# Reading a minibinder interface through its side chains

Our target is a DUF7673 family protein from Pseudomonadaceae.

Target sequence: MTNNLNGLPKSLVEMLIYREIRPFIVLAGERALNRLVHVAQQDFGQSRIVGRFLLGLYDGDSYAFDLTELRSLDLALFQDCMSVLSLDYQPEVEVHQRLEDGQKIWAQLVKRWAPVVTH

Starting minibinder: SLEELFKKAEEVIEKILEKGASRELQLILQGAQIIINLLKEAAGNEKEREKLKELAEQIFRKLEEKAPEDEKKTPEYKELMKYLKEIYEEIFN

Folding the sequences together gives this model.
Amino acid sequence: MTNNLNGLPKSLVEMLIYREIRPFIVLAGERALNRLVHVAQQDFGQSRIVGRFLLGLYDGDSYAFDLTELRSLDLALFQDCMSVLSLDYQPEVEVHQRLEDGQKIWAQLVKRWAPVVTH
Amino acid sequence: SLEELFKKAEEVIEKILEKGASRELQLILQGAQIIINLLKEAAGNEKEREKLKELAEQIFRKLEEKAPEDEKKTPEYKELMKYLKEIYEEIFN
Repeated sequence: MTNNLNGLPKSLVEMLIYREIRPFIVLAGERALNRLVHVAQQDFGQSRIVGRFLLGLYDGDSYAFDLTELRSLDLALFQDCMSVLSLDYQPEVEVHQRLEDGQKIWAQLVKRWAPVVTH
Repeated sequence: SLEELFKKAEEVIEKILEKGASRELQLILQGAQIIINLLKEAAGNEKEREKLKELAEQIFRKLEEKAPEDEKKTPEYKELMKYLKEIYEEIFN
């Protein structure tokens, strides 16, 4: 039995409440996305993992991401990845569309972090 | 101190969740935790802080409007609301 008003199914009530908190998830996720992009544009050891994570969100068919690589991230970077995954749940727009110059940014990430295609 | 208030609010959120909050309250607490984290990140950035003022007010309204009535009467919920109000006053007033 649901305890919500009007007797709505519990799963629907949960989704209605989720829609009300979604703007907070989007704001936190977009801030996390900007931080991850900045890291992926660096040449640290973790930049490769973050860059490949962002490529997987952009095009998972082309850029499969090994989830176990997340184990190697600093806690703050790991938490940013989780925030971006939460943002990218049933997204209103694609991840690269959330950033000014996103197409250019992801083109650079592909060049830097994606596997080179052999001829 | 503001850092201490954040820590206390987060501890109470964890306590509420450990005791078995309803799914409705769990979702709202997720929003509250997000606001706490954003407020921590915005320290010293007045532009970002001002954007967060309205969002902080929205999460307070959602706690009052959407949290189940029996859960709002618990000491833990009241303690959380006290800390969130103190955080709001310290940052914005």

Nothing here is measured: every structure and every effect on binding comes from a computational prediction.

## The polar edges and the helical face between them

We begin with the binder mutation Glu48→Trp, in helix 3, and the result is a large predicted loss. Glu48 forms a salt bridge with the target's Arg31. Tryptophan removes the negative charge and adds a bulky ring, and the binder can no longer be placed on the target with confidence. Either change could be responsible. The starting design remains our parent sequence, the best so far, on which each variant is built and against which it is judged.

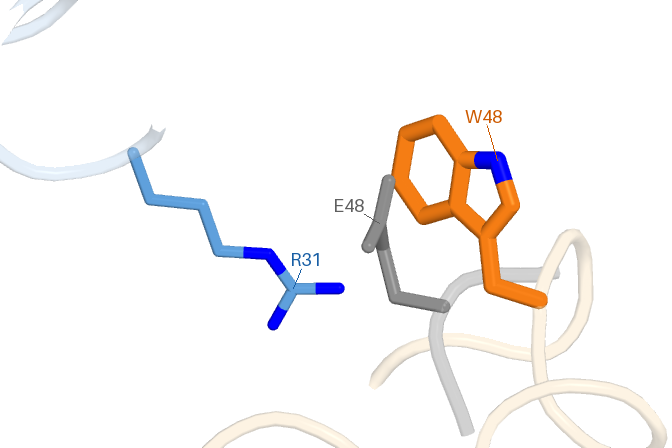
Glu48→Trp laid onto the parent's pose near target Arg31, with the old side chain in gray, the new one in orange and target residues in blue. The close-ups each come from a single predicted structure, whose polar contacts are dashed; the text goes by what most predictions agree on, which may be fewer bonds.

Further along helix 3, Gln58→Trp is predicted to weaken binding. The glutamine only grazes the target's Phe24, whereas tryptophan lies against target Glu20, Ile21 and Phe24. So we have more contact and still a poorer result. Perhaps the large, rigid ring fits awkwardly here, but the contacts alone don't tell us. We keep the glutamine.

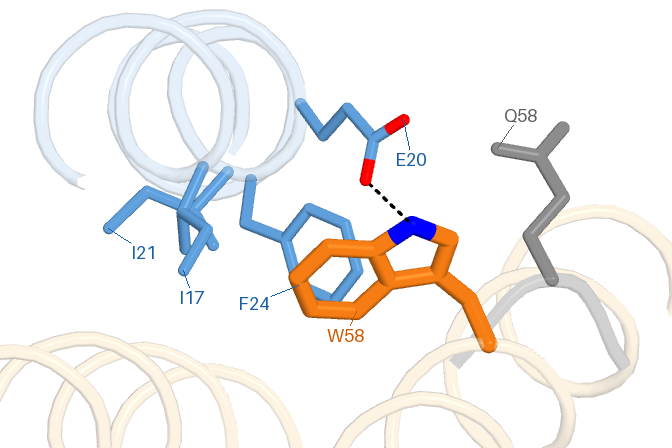
Gln58→Trp, with target Ile17, Glu20, Ile21 and Phe24.

Now take Leu27→Lys + Glu41→Gln + Leu52→Asp. This variant is a far poorer predicted binder, with no dependable placement on the target. In the parent sequence, binder Leu27 in helix 2 rests on target Glu14 and Ile17, and the loop residue Glu41 pairs with target Arg35. Binder Leu52 in helix 3 just brushes target Leu27 and Arg31. Charging two hydrophobic positions could be costly, and so could neutralizing a salt bridge, but we can't separate these effects.

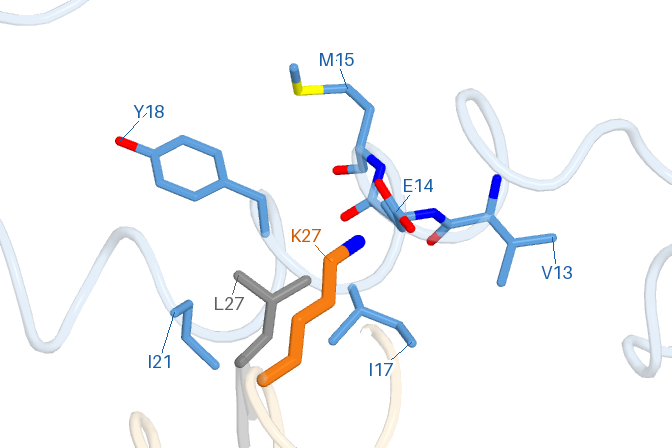
Leu27→Lys laid onto the parent's pose, with target residues including Glu14, Ile17, Tyr18 and Ile21.

With Glu24→Tyr + Ile34→Ala + Leu55→Phe, the modelled interaction gets much weaker, and again the pose is uncertain. Look at what these positions do in the parent sequence. On helix 2, Glu24 pairs with target Lys10 and touches target Ile17, while Ile34 covers target Phe24 and Ile25. Binder Leu55 meets the same phenylalanine from helix 3. Alanine may leave a hollow and the new rings may crowd their neighbors, though no single mutation can be blamed.

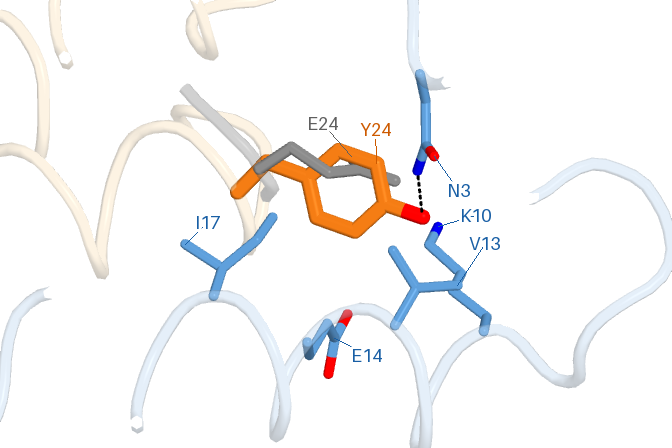
Glu24→Tyr, with target Asn3, Lys10, Val13, Glu14 and Ile17.

## Helix 2 beside the target's Tyr18 and Ile21

Gln30→Trp, in the binder's helix 2, gives a predicted gain. Glutamine sits against the target's Ile21, while tryptophan reaches target Tyr18, Ile25 and Ser86. A broad aromatic ring plausibly covers this largely nonpolar surface better than a polar amide can. Other contacts shift too: binder Leu52 meets target Arg31, Ile35 leaves target Phe24, and Leu38 draws away from target Leu27 and Arg31. We carry Trp30 forward in the new parent sequence.

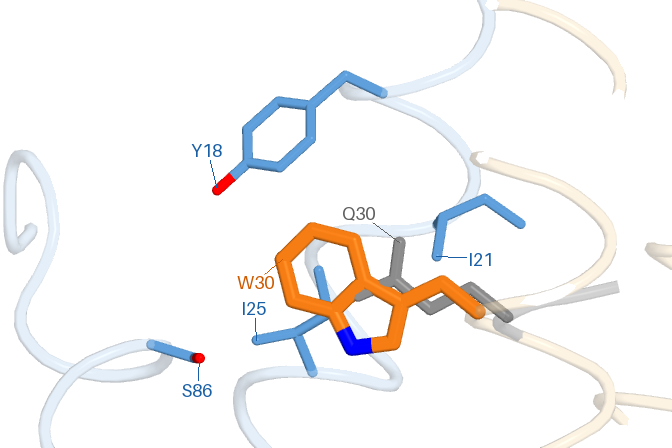
Gln30→Trp, with target Tyr18, Ile21, Ile25 and Ser86.

One turn away on the binder, Leu27→Val is predicted to weaken binding sharply. Leucine now contacts the target's Glu14, Ile17 and Tyr18. Valine keeps all of those and adds target Ile21, and binder Ile28 picks up target Ile17, so the contacts don't explain the loss. Valine is shorter, branches next to the backbone and is less at home in a helix, any of which might matter. Leucine stays.

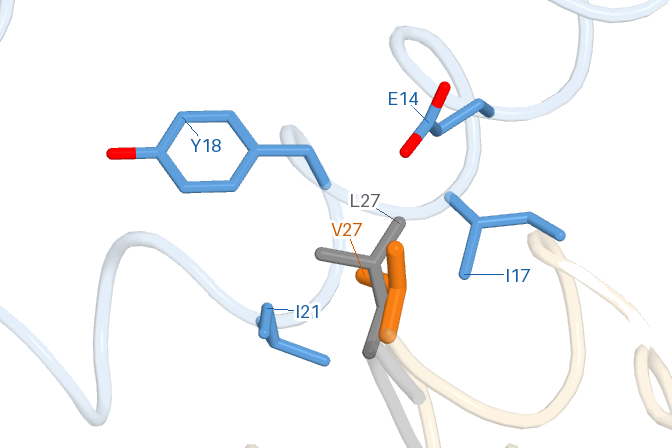
Leu27→Val, with target Glu14, Ile17, Tyr18 and Ile21.

## Around the target's Glu20 and Phe24

Back on helix 3, Lys62→Ile makes a better predicted binder. In the parent sequence, lysine forms a salt bridge with target Glu20 and leans on target Phe24. Isoleucine gives up the charge pairing but nestles against both residues. Meanwhile, binder Ile35 regains target Phe24, Leu38 regains target Leu27, and Lys51 no longer sits close to the like charge of target Arg31. A reasonable reading is that nonpolar packing beside the ring is worth more than this salt bridge. Ile62 joins the parent sequence.

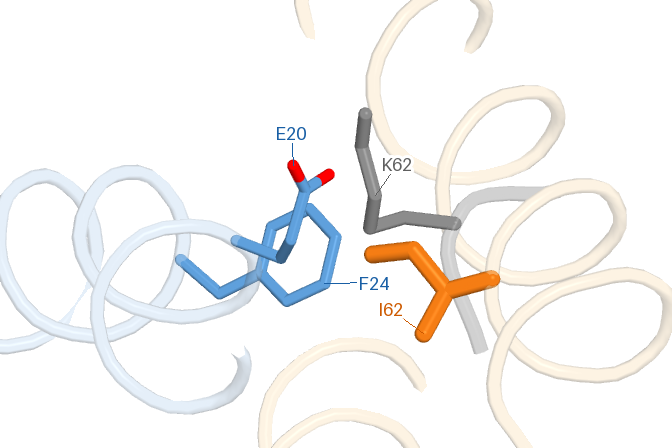
Lys62→Ile, with target Glu20 and Phe24.

Next comes Ile35→Leu + Ala42→Asp + Ile59→Met, and the modelled interaction gets stronger. Binder positions 35 and 59, on helices 2 and 3, touch the target's Phe24 both before and after. In the loop, Ala42 skims target Arg31, while Asp42 finds no lasting partner. Elsewhere, binder Leu38 gains target Arg31 and Lys51 gains target Leu27, while Glu24 loses a salt bridge with target Lys10. Leucine and methionine may fit around the ring more comfortably, but the credit belongs to the set. All three mutations go forward.

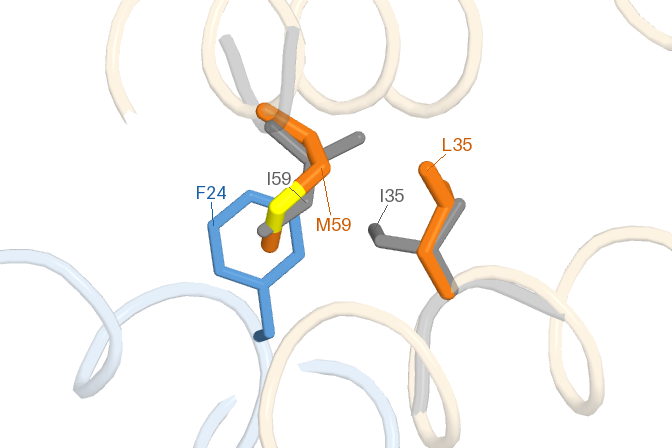
Ile59→Met and Ile35→Leu, with target Phe24.

For Arg23→Lys + Lys51→Ala + Met59→Arg, we see a large predicted loss. On helix 2, Lys23 still touches target Glu14 but lacks arginine's salt bridge to it. On helix 3, Ala51 falls short of target Leu27. Arg59 stays against target Phe24, yet binder Gln58 and Ile62 both lose that ring. A charge in this hydrophobic cluster is a plausible cause, although the other mutations also remove contacts. The parent sequence stands.

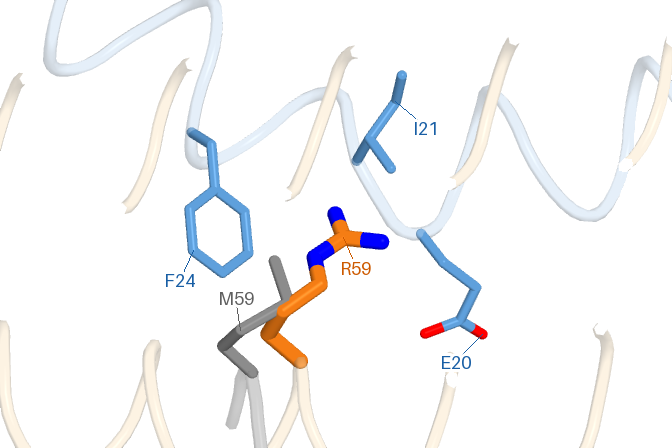
Met59→Arg, with target Glu20, Ile21 and Phe24.

Glu24→Ala + Leu55→Met + Met59→Leu leaves predicted binding about where it is. Binder Glu24 lies along target Val13 and Ile17, and alanine keeps only a trace of the latter contact. Met55 holds target Phe24 and Leu27 but drops target Pro23, while Leu59 stays on the phenylalanine. Nearby, binder Gln58 and Lys66 gain polar interactions with target Glu20, and Ile62 slips off target Phe24. The cluster seems to accept these hydrophobic exchanges, though opposing effects could be cancelling. We don't adopt them.

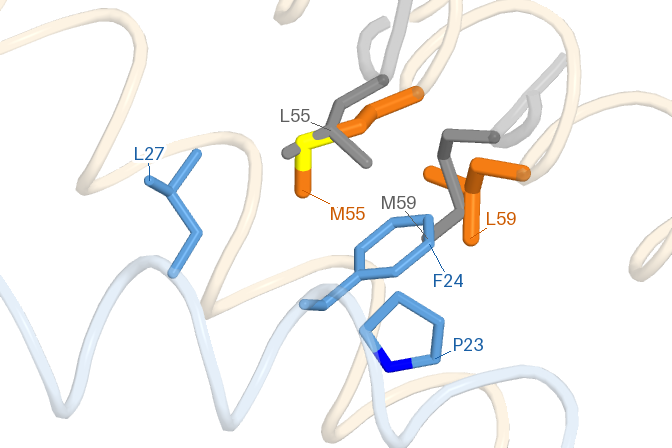
Leu55→Met and Met59→Leu, with target Pro23, Phe24 and Leu27.

## Along the target's surface from Val13 to Arg35

Glu24→Asp, near the start of the binder's helix 2, makes no appreciable difference to predicted binding. The shorter acid keeps target Ile17 and lets go of target Val13, which suggests that the valine contact contributes little. The parent sequence keeps its glutamate.

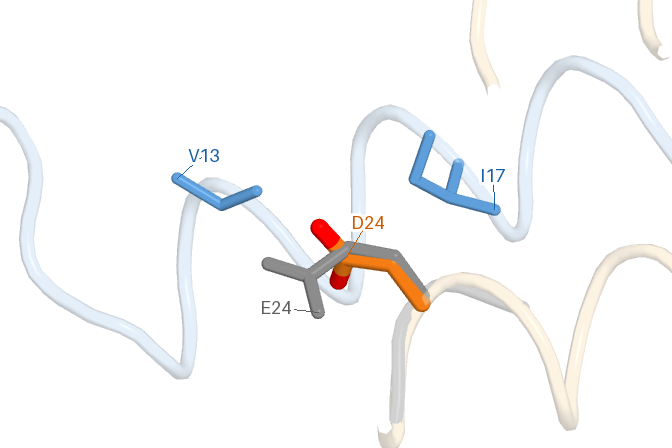
Glu24→Asp, with target Val13 and Ile17.

When we move along helix 2 to Ile34→Phe, the modelled interaction holds roughly steady. Like isoleucine, the ring covers target Phe24 and Ile25, and it extends to target Ala28. Binder Asp42 gains a salt bridge with target Arg31, while Leu55 loses target Leu27. There appears to be room for a larger hydrophobic group, with no clear reward for it, so Ile34 remains.

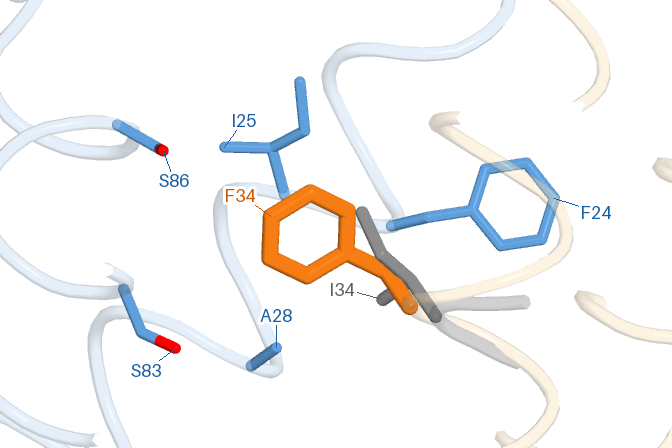
Ile34→Phe, with target Phe24, Ile25, Ala28, Ser83 and Ser86.

Gln58→Lys is about as good a predicted binder as the parent sequence. Glutamine at this point rests on the target's Phe24. Lysine keeps that contact, adds target Pro23 and forms a salt bridge with target Glu20. Charged groups give up some contact with water in order to pair, which may offset the attraction. The mutation isn't kept.

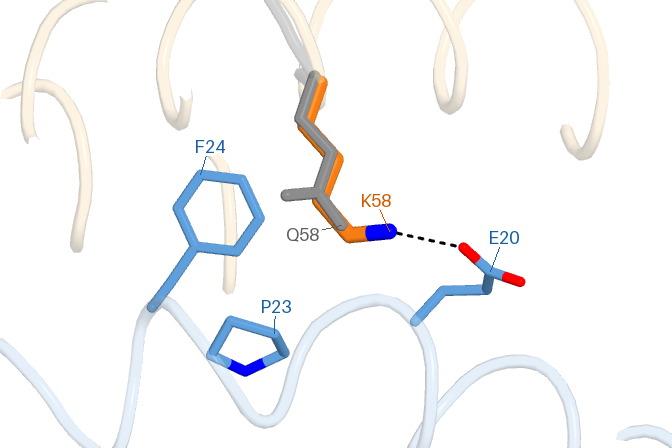
Gln58→Lys, with target Glu20, Pro23 and Phe24.

Consider Glu24→Tyr + Glu41→Ser + Leu52→Phe, which brings neither a predicted gain nor a loss. Tyr24 adds target Glu14 to the existing contacts with target Val13 and Ile17. Ser41 trades salt bridges with target Arg31 and Arg35 for a hydrogen bond to the former. Phe52 settles against target Leu27 and Arg31, which leucine hardly reaches. The parent sequence is unchanged, but notice that Tyr24 is tolerated here. That hints that its earlier partners, Ile34→Ala + Leu55→Phe, account for that variant's loss, although the surrounding sequence differs.

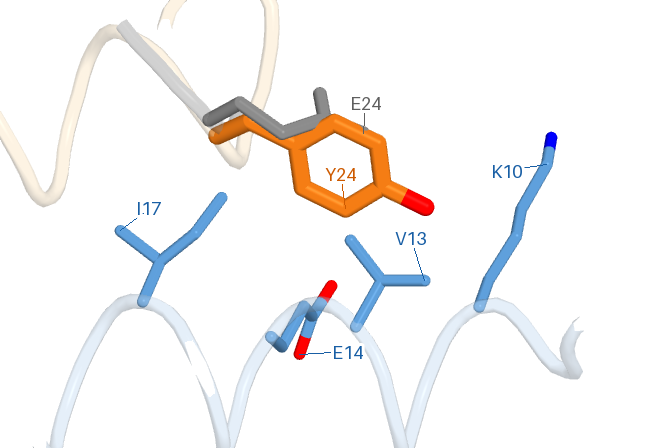
Glu24→Tyr, with target Lys10, Val13, Glu14 and Ile17.

On helix 3, Lys51→Met has essentially no effect on predicted binding. Lysine lies against the target's Leu27, and methionine only brushes it. Neither the charge nor that contact seems to count for much, and we stay with lysine.

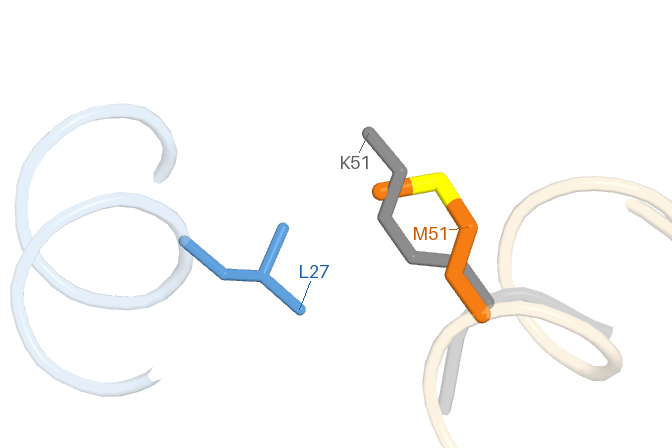
Lys51→Met, with target Leu27.

With Gln58→Leu, the modelled interaction is again about as strong as before. Leucine keeps target Phe24 and adds target Pro23, and binder Asp42 pairs with target Arg31. Glutamine, which we retain, is thus on a par with both lysine and leucine. The tryptophan result, from an earlier parent sequence, may therefore reflect size or shape more than polarity.

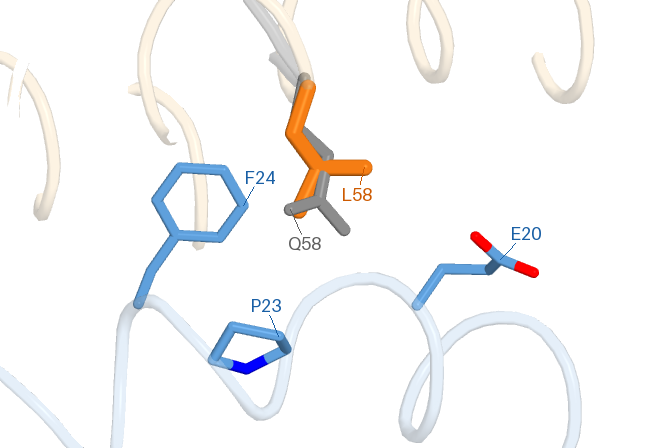
Gln58→Leu, with target Glu20, Pro23 and Phe24.

On helix 2, Leu27→Asp + Gly31→Gln + Leu35→Gln is predicted to weaken binding greatly, and no reliable complex emerges. In the parent sequence, binder Leu27 sits on target Glu14 and Ile17, Gly31 lies just within reach of target Ile21 and Phe24, and Leu35 presses on that ring. Aspartate may be repelled by target Glu14, a side chain at 31 may lack room, and Gln35 brings a polar group to a nonpolar patch. This variant can't tell us which matters most, and we set it aside.

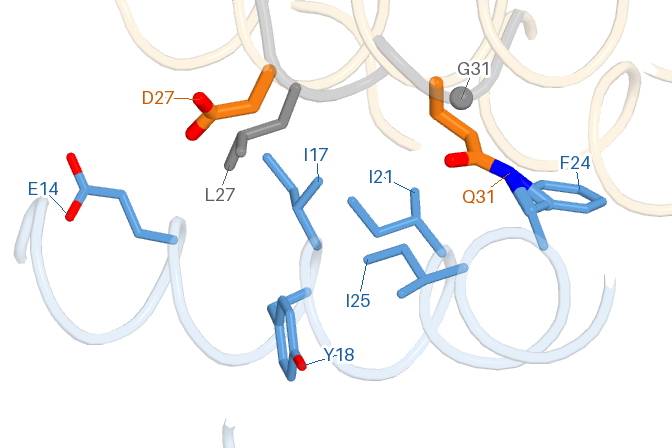
Leu27→Asp and Gly31→Gln, with target Glu14, Ile17, Tyr18, Ile21, Phe24 and Ile25.

## The whole interface

The best design in the series carries Gln30→Trp + Ile35→Leu + Ala42→Asp + Ile59→Met + Lys62→Ile. It is a far better predicted binder than the starting design, and its interface is modelled with confidence.

Final sequence: SLEELFKKAEEVIEKILEKGASRELQLILWGAQILINLLKEDAGNEKEREKLKELAEQMFRILEEKAPEDEKKTPEYKELMKYLKEIYEEIFN

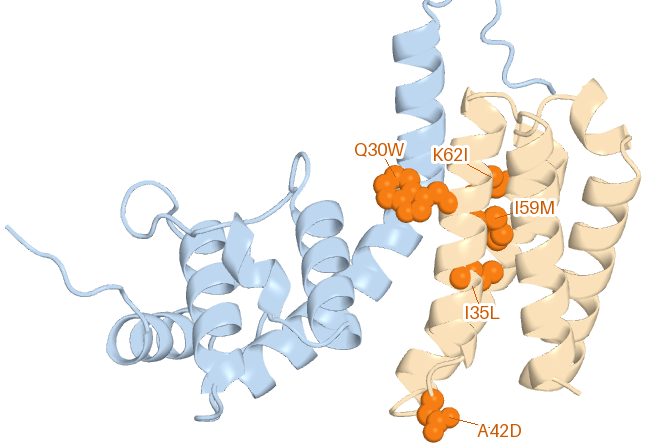
The final complex, with the target in pale blue, the binder in pale orange and the side chains that differ from the start as orange spheres.

So what does this target want? The predictions favor a hydrophobic cradle around its Phe24, built from binder Ile34, Leu35, Leu55, Met59 and Ile62, with Leu38 extending the surface to target Leu27, Ala28 and Arg31. The clearest individual preferences are isoleucine over lysine at binder position 62, leucine over valine at 27, and tryptophan over glutamine at 30, where the ring ends up across target Tyr18, Ile21 and Ile25.

At the edges, the favored design matches charges: binder Arg23 with target Glu14, Glu48 with target Arg31, and Glu41 with target Arg31 and Arg35. Glu41 can be replaced in at least one combination, and binder positions 24, 51 and 58 accept varied side chains with little predicted change.

The predictions disfavor tryptophan at binder positions 48 and 58. More tentatively, because the mutations come in groups, they argue against charged or polar residues at 27, 35, 52 and 59, and against shrinking Ile34, enlarging Gly31 or placing a ring at 55. Above all, they favor side chains whose shape and chemistry suit the surface beneath them, since added contact alone often brings no predicted gain.